Tuning a minibinder against a bacterial pyridoxamine 5'-phosphate oxidase N-terminal domain protein

The starting design was a helical minibinder of 71 residues, modelled with its first and third helices lying against the target, a bacterial pyridoxamine 5'-phosphate oxidase N-terminal domain-containing protein. Nothing here was measured: both the structures and the effects on binding were computational predictions.

Target sequence: MNLELVKAFMKEVGWGFLATSDGKKVGVRPMGSCVWMDNEVWCATSEGTEKTVQLRKIPYAEFCFCDKEGKHIRISGHCTISTNNDDKLRLYEAVPILKNYIKDPTVPHYLVIRMKPDRIRLMAEAGKGYEDIDVPK

Starting binder: MFDGLSREEKLELFQELMQRFYNAMIEGDEGEAEEADELMQELMENAEEDGDDELHDILLHQYIMLIGFFS

Backbone model:
């Protein structure tokens, strides 16, 4: 299984879930703005949310994208929170739905989470277990 | 409450509700955010009740993106 199939599955499902932690509590929430940018997974977030607070304490997280049949992928890796306007504009153009509510992509509360994956797992059929997918360098 | 609106008008209304919710969340206006959220949910229910699965799917995906942005 190659990375192109992972990217296609993420598009097909449409949104996933992001798990974060601060070492004491775990948070999980849906994420609908996830795209591959170069060799990273990027998504949009507001400043001051649980995920931003937790990621600043422990910069490691995991996405899960699951369809109705139980096929799913898990992507884990090191995360950074970017305030860079070039990153924010790149994501804004890559996910046009953001334009429906963010009118100025340079506002300081709009942030980009960038995950550099270190492990990608696929359960292609329910009950068949996980396969590791090669992580891009 | 949404009777008489075309599909295009419902899409425009939902986008306006998303902006209301977004602005309310940024400003910390919990009452306005809750009201906009309720109206977005009602419009999604209206699309489902009308049997317009395509509209319902579009609205739901946009809703999930917006809610996740603030979660």
């Amino acid at each position: 299984m190659n990375l192109e199939l992972v990217k296609a599955f993420m598009k097909e499902v449409g949104w996933g879930f992001l798990a974060t932690s601060d070492g004491k509590k775990v948070g999980v929430r849906p994420m609908g703005s996830c795209v591959w940018m170069d060799n990273e997974v990027w998504c949009a977030t507001s400043e001051g949310t649980e995920k931003t607070v937790q990621l600043r304490k422990i910069p490691y997280a995991e996405f899960c994208f699951c369809d109705k049949e139980g096929k799913h992928i898990r992507i884990s890796g090191h995360c950074t929170i970017s305030t860079n306007n070039d990153d924010k504009l790149r994501l804004y153009e890559a996910v046009p739905i953001l334009k429906n509510y963010i009118k100025d992509p340079t506002v300081p509360h709009y942030l980009v989470i960038r995950m550099k994956p270190d492990r990608i797992r696929l359960m292609a059929e329910a009950g068949k277990g996980y396969e590791d997918i090669d992580v891009p360098k | 409450m949404f009777d008489g609106l075309s599909r295009e008008e419902k899409l425009e209304l939902f986008q306006e509700l998303m902006q209301r919710f977004y602005n309310a969340m940024i400003e910390g206006d919990e009452g306005e955010a809750e009201e906009a959220d309720e109206l977005m949910q009602e419009l999604m229910e209206n699309a489902e009740e009308d049997g317009d699965d395509e509209l319902h799917d579009i609205l739901l995906h946009q809703y999930i993106m917006l809610i996740g942005f603030f979660s």

The binder's first helix laid Gln15, Met18, Gln19, Tyr22 and Ile26 along the target's Asn100 to Lys103 stretch and His109. On its third helix, His61 and Ile64 touched target Trp15, while Met65 reached Gly32, Ser33, Val95, Ile97 and Leu98. Binder Phe69 sat among target Ala44, Thr45, Ser46, Tyr101, Ile102 and Tyr110, its backbone hydrogen-bonded to Ser46 and Lys51.

In each round, a script made one or more swaps in the parent, meaning the best design up to that point. Only an improvement replaced the parent.

Round 1. Y22M and L66V together decreased predicted affinity. Binder Tyr22 had touched target Tyr101, Ile102 and His109 and hydrogen-bonded to His109, whereas methionine held on to Tyr101 alone. Val66 still met Tyr101, as leucine had. Either the thinner contact at 22 or the shorter, branched side chain at 66 could have been responsible.

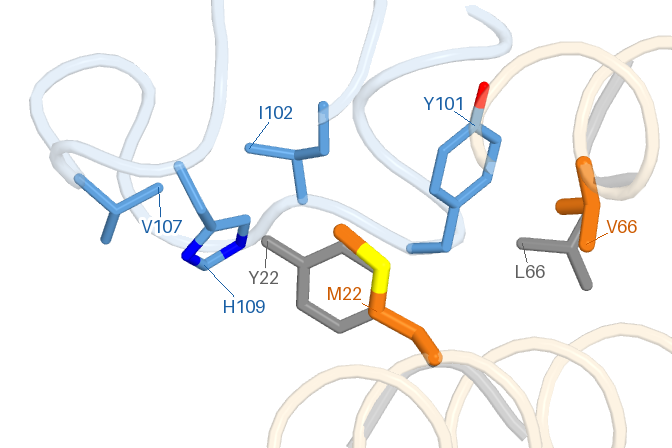
Y22M and L66V near target Tyr101, Ile102, Val107 and His109, with old side chains in gray, new ones in orange and target residues in blue. The close-ups each come from a single predicted structure, whose polar contacts are dashed; the description keeps to bonds found in a majority of the models.

Round 2. F70Y was predicted to be harmless but no improvement. Both rings rested against target Ser46, and the added hydroxyl found no hydrogen-bonding partner on the target. The parent kept Phe70.

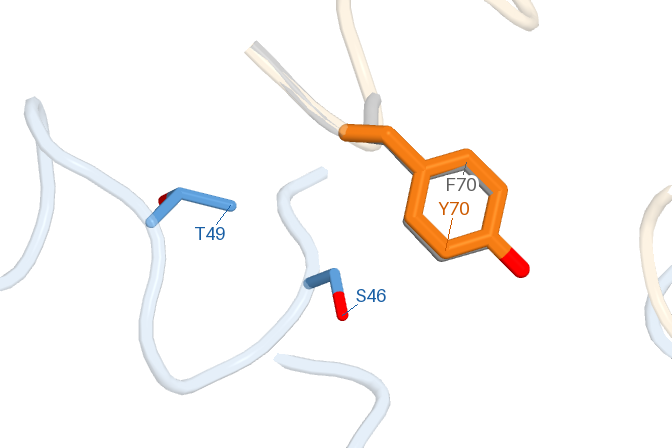
F70Y beside target Ser46 and Thr49.

Round 3. With F69W, predicted affinity decreased sharply. Tryptophan kept phenylalanine's neighbours and also reached target Leu98, but the backbone-to-backbone hydrogen bond with Ser46 gave way to a bond with Thr45. Binder Gln62 gained a backbone hydrogen bond to target Tyr101, and binder Gln19 left Lys103. The larger ring probably fitted only by shifting the binder, so touching more of the target did not help.

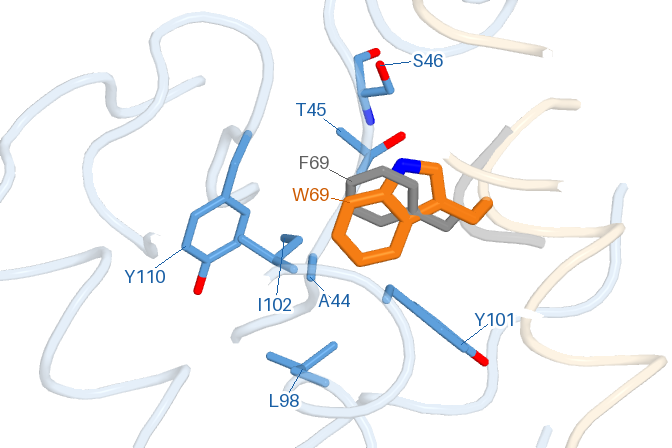
F69W among target Ala44, Thr45, Ser46, Leu98, Tyr101, Ile102 and Tyr110.

Round 4. L66F was predicted to be harmful. The new ring met target Tyr101 just as leucine had, while binder Met18 lost touch with target Asn100. Extra bulk at 66 may have disturbed how the neighbouring first helix sat.

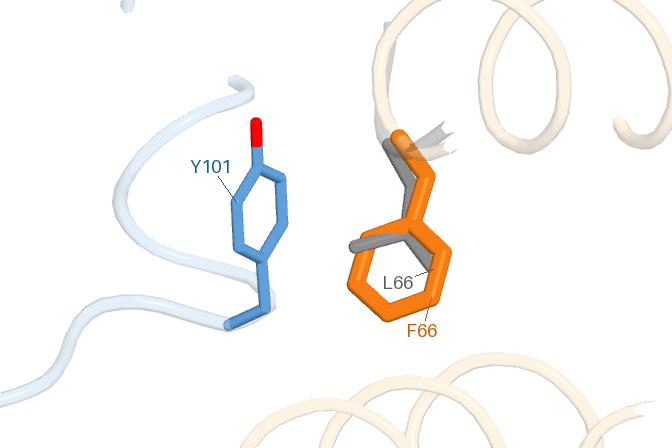
L66F next to target Tyr101.

Round 5. I64V left predicted affinity about the same, and the parent stood. Valine still lay against target Trp15 and Pro30, suggesting that isoleucine's extra carbon added little on this hydrophobic patch.

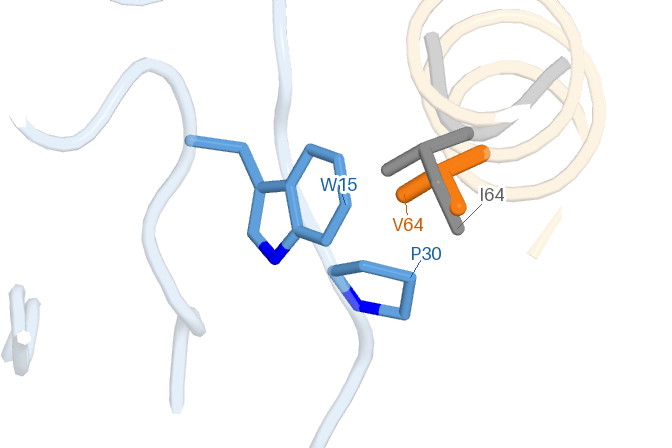
I64V with target Trp15 and Pro30.

Round 6. Combining Q15L, Q19I and F69V brought a large decrease in predicted affinity. Binder Leu15 stayed on target Asn100, Ile19 traded Lys103 for Tyr101, and Met18 lost Asn100. Val69 preserved the backbone hydrogen bonds but no longer reached target Ala44, Tyr101, Ile102 or Tyr110. An underfilled pocket was the likeliest cause, though the swaps were not separated.

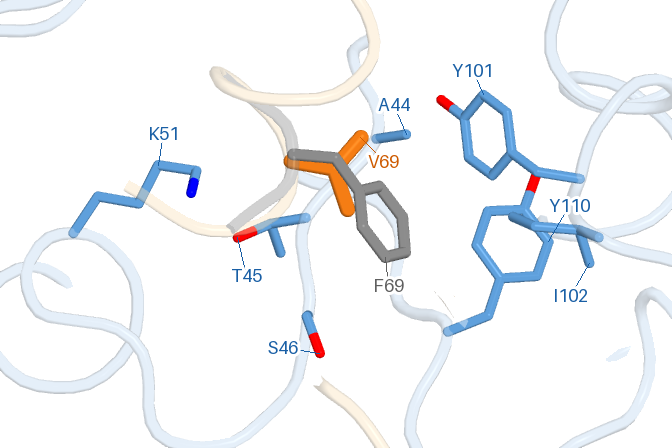
F69V amid target Ala44, Thr45, Ser46, Lys51, Tyr101, Ile102 and Tyr110.

Round 7. The pair I26V and L66K was predicted to be harmful. Binder Val26 remained against target His109, but Lys66 gave up Tyr101 and found no lasting partner, and Met18 slipped off Asn100. Binder Ile67 gained target Pro30 and Ser71 formed a backbone bond with Glu50, without making up the difference. Replacing a hydrophobic contact with a flexible, charged side chain plausibly contributed.

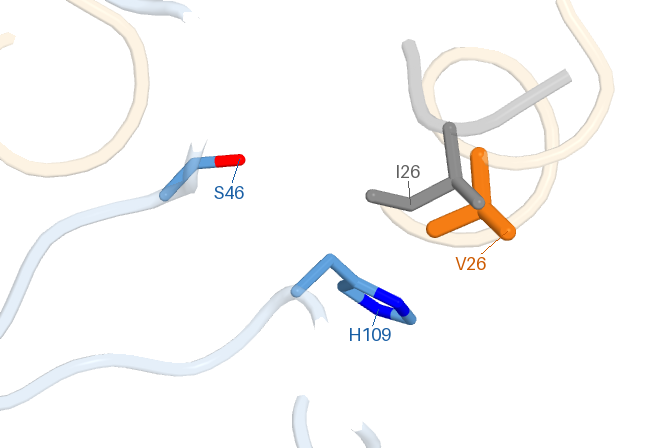
I26V near target Ser46 and His109.

Round 8. Y22F came out neutral for predicted affinity and was not kept. Without its hydroxyl, the ring lost target His109, hydrogen bond included, but kept Tyr101 and Ile102 and picked up Val107. Binder Gln19 also gained Tyr101. The hydrogen bond seemed dispensable when other contacts took its place.

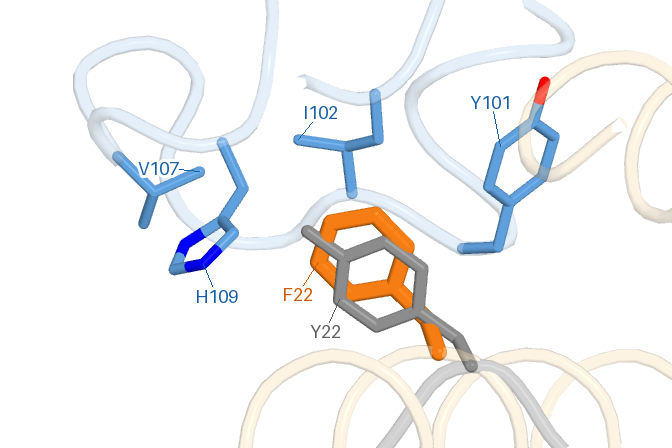
Y22F with target Tyr101, Ile102, Val107 and His109.

Round 9. Q19F increased predicted affinity. Glutamine had touched only target Lys103, while phenylalanine spanned both Lys103 and Tyr101. A ring can lie against a tyrosine and the aliphatic stem of a lysine, which may explain the gain. This design became the parent.

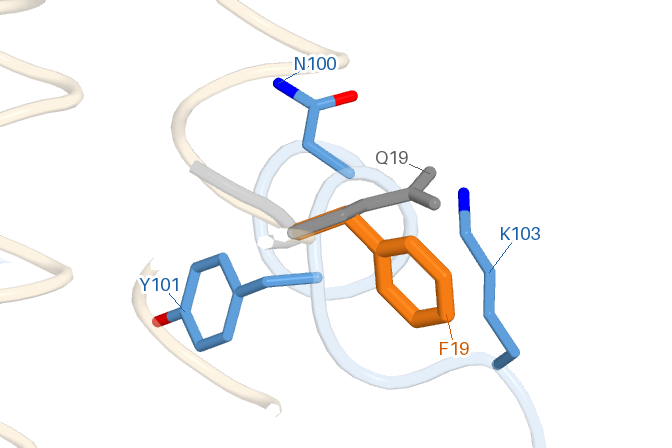
Q19F beside target Asn100, Tyr101 and Lys103.

Round 10. I64V, now on the Phe19 parent, again made no real difference to predicted affinity. Either side chain covered target Trp15 and Pro30, so the tolerance seen earlier held. Ile64 stayed.

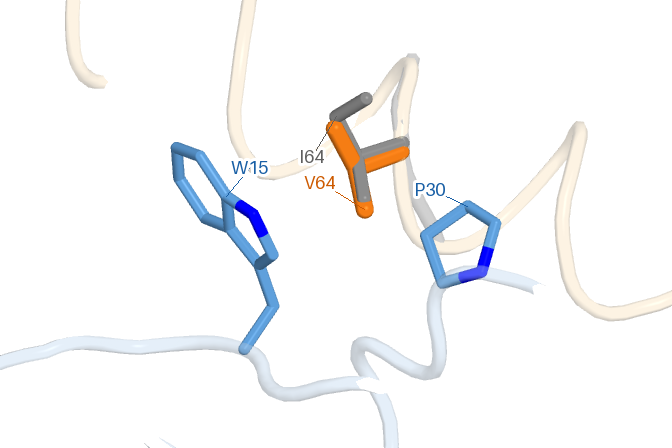
I64V against target Trp15 and Pro30.

Round 11. Y22F, I64L and S71M were predicted to be very harmful as a set. Binder Phe22 lost the hydrogen bond to target His109, Leu64 kept Trp15 and Pro30, and Met71 added Pro30 and a backbone bond with Glu50 to its Arg29 contact. Elsewhere, binder Phe19 gained Asn100, but Leu60 lost Trp15 and Met65 lost Val95. Since Y22F had been neutral on the earlier parent, suspicion fell on the other swaps displacing the third helix, though neither was tried alone.

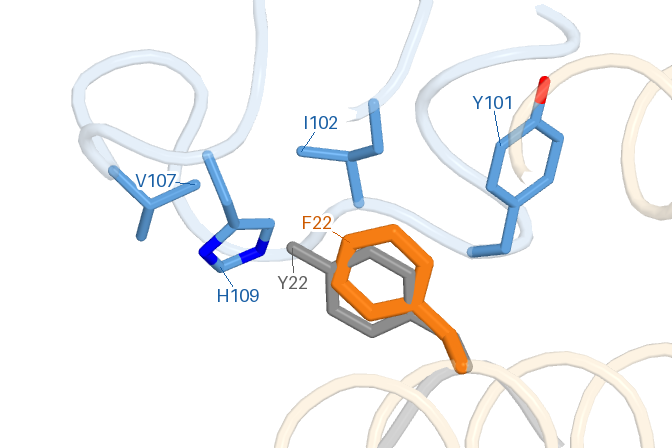
Y22F near target Tyr101, Ile102, Val107 and His109.

Round 12. Predicted affinity decreased with Y22F plus F69Y. Binder Phe22 again lacked the hydrogen bond to target His109, while Tyr69 reproduced phenylalanine's contacts and backbone bonds. Burying a hydroxyl with no partner in that pocket could have been costly, but the contacts did not settle the cause.

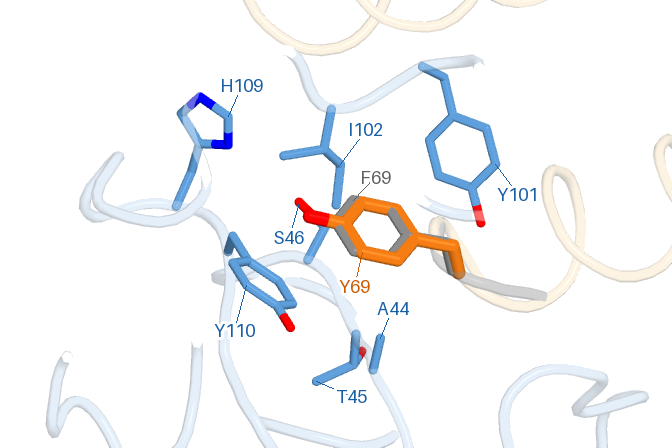
F69Y among target Ala44, Thr45, Ser46, Tyr101, Ile102, His109 and Tyr110.

Round 13. F19Q with M65V was predicted to be helpful. The restored binder Gln19 touched target Tyr101 and Lys103 and hydrogen-bonded to the Tyr101 backbone. Val65 kept Gly32, Ser33, Ile97 and Tyr101 while giving up Val95 and Leu98, and binder His61 gained Ile97. This new parent differed from the start only by M65V, so valine accounted for the net gain over the start. Its compact shape perhaps let the helix settle closer.

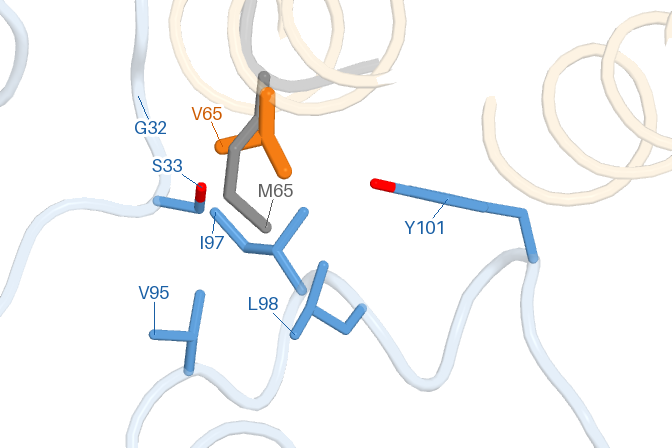
M65V with target Gly32, Ser33, Val95, Ile97, Leu98 and Tyr101.

Round 14. H61Q increased predicted affinity and was carried forward. Like histidine, glutamine hydrogen-bonded to the backbone of target Gly14 and Gly32, although it lost contact with Trp15 and Ile97. No new contact explained the gain, but a flexible amide may have met those backbone groups with better geometry than a rigid ring.

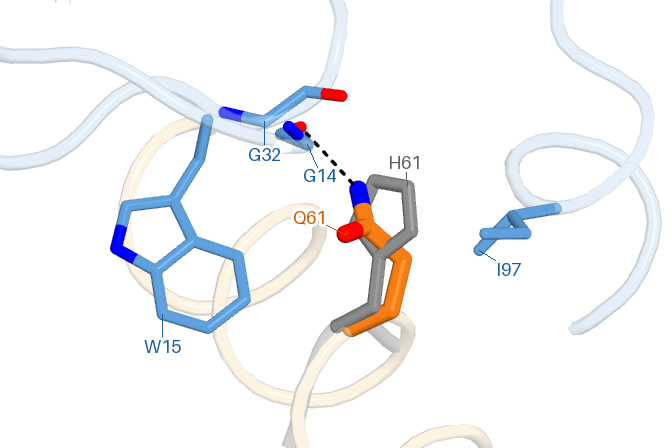
H61Q near target Gly14, Trp15, Gly32 and Ile97.

Round 15. On its own, Q62N was predicted to be harmful. Asparagine kept target Ile97 and added a hydrogen bond to Asn100, but binder Val65 and Phe69 both lost Tyr101. In this setting, the shorter side chain may have made its bond at the expense of hydrophobic contact further along the helix.

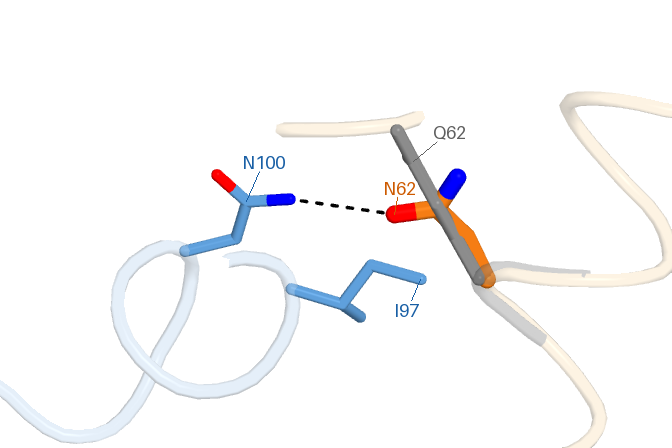
Q62N with target Ile97 and Asn100.

Round 16. Y22E left predicted affinity essentially unchanged and was not adopted. Glutamate kept target Tyr101 and a hydrogen bond to His109, but lost Ile102. Binder Gln19 gained Lys103 and a bond to the Asn100 backbone, and Phe69 reached His109, while Ile64 lost Pro30 and Val65 lost Tyr101. Apparently position 22 did not strictly need a ring.

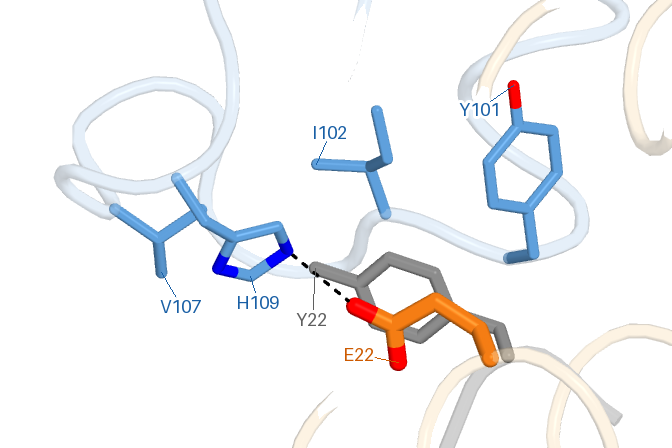
Y22E beside target Tyr101, Ile102, Val107 and His109.

Round 17. L66I and F69E together decreased predicted affinity. Binder Ile66 stayed on target Tyr101, and Gln19 gained a bond to the Asn100 backbone. Glu69 kept its backbone bonds and hydrogen-bonded to Tyr101, but no longer nestled against Tyr101, Ile102 or Tyr110. A charge in that largely hydrophobic pocket was probably unfavorable, though the swap at 66 may have shared the blame.

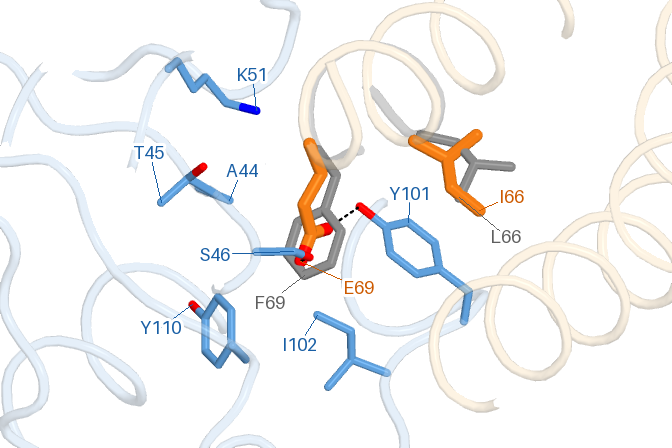
F69E and L66I with target Ala44, Thr45, Ser46, Lys51, Tyr101, Ile102 and Tyr110.

Round 18. Q15I, I26N and Q62N together increased predicted affinity, giving a new parent. Binder Ile15 and Asn26 kept their predecessors' partners, target Asn100 and His109 respectively. Asn62 again hydrogen-bonded to Asn100, this time without Val65 or Phe69 losing Tyr101. Binder Gln19 also bonded to the Asn100 backbone, Gln61 gained Ile97 and Phe69 gained His109. Because Q62N alone had been unfavorable on the same parent, the benefit depended on one or both of its companions.

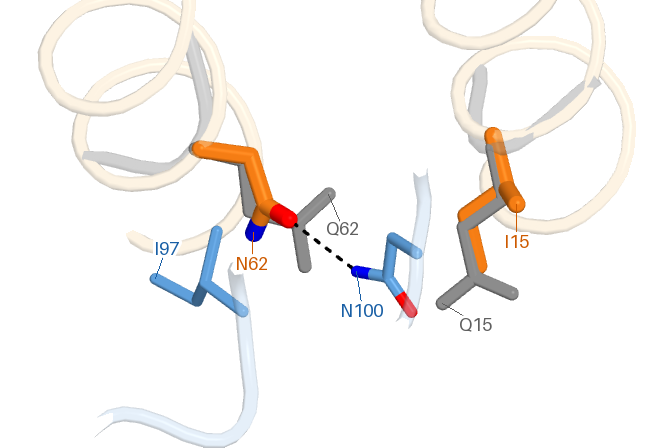
Q62N and Q15I near target Ile97 and Asn100.

Round 19. V65W was predicted to be very harmful. Tryptophan reached target Val95 but lost Tyr101, and it hydrogen-bonded to the backbone of Gly14 and Gly32, while binder Gln61 lost its bonds to those same residues. The bulky ring appeared to have pushed its neighbour out of place, consistent with a site that preferred something small.

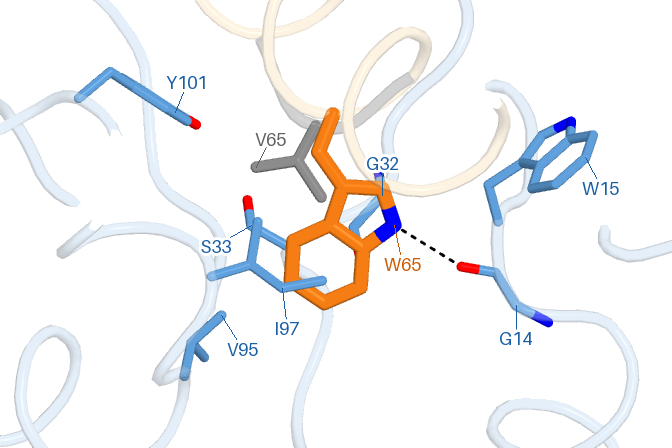
V65W among target Gly14, Trp15, Gly32, Ser33, Val95, Ile97 and Tyr101.

The best design overall was the one from round 18, carrying Q15I, I26N, H61Q, Q62N and M65V. Its predicted affinity was far higher than the start's, and its interface was modelled with confidence.

Final binder: MFDGLSREEKLELFIELMQRFYNAMNEGDEGEAEEADELMQELMENAEEDGDDELHDILLQNYIVLIGFFS

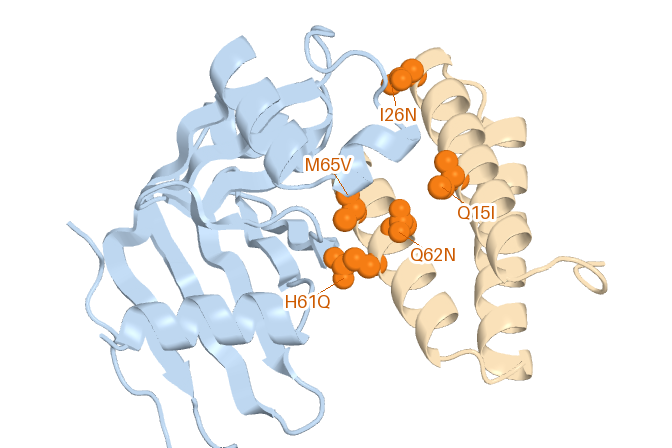
The whole final complex, with the target in pale blue, the binder in pale orange and side chains that differ from the start as orange spheres.

For this target, the predictions favored a third helix anchored by phenylalanine at binder position 69, filling the pocket between target Ala44 to Ser46, Tyr101, Ile102 and Tyr110, with backbone bonds to Ser46 and Lys51. Every design that replaced it fared worse, though only tryptophan was tried alone. They also favored a compact valine at 65 over target Gly32 and Ser33, glutamine at 61 bonding to the Gly14 and Gly32 backbone, and leucine at 66 against Tyr101. Isoleucine or valine served at 64, beside target Trp15 and Pro30.

The first helix looked more forgiving. Binder position 22 accepted tyrosine, phenylalanine or glutamate near target Tyr101 and His109, and position 19 could offer either a ring against Tyr101 or an amide bonding to the nearby backbone. Asn62 was favored only in company with Ile15 and Asn26. The predictions argued against extra bulk at 65, 66 or 69, less directly against small or charged side chains at 69, and against any new contact bought by disturbing the Phe69 pocket or the backbone hydrogen bonds around it.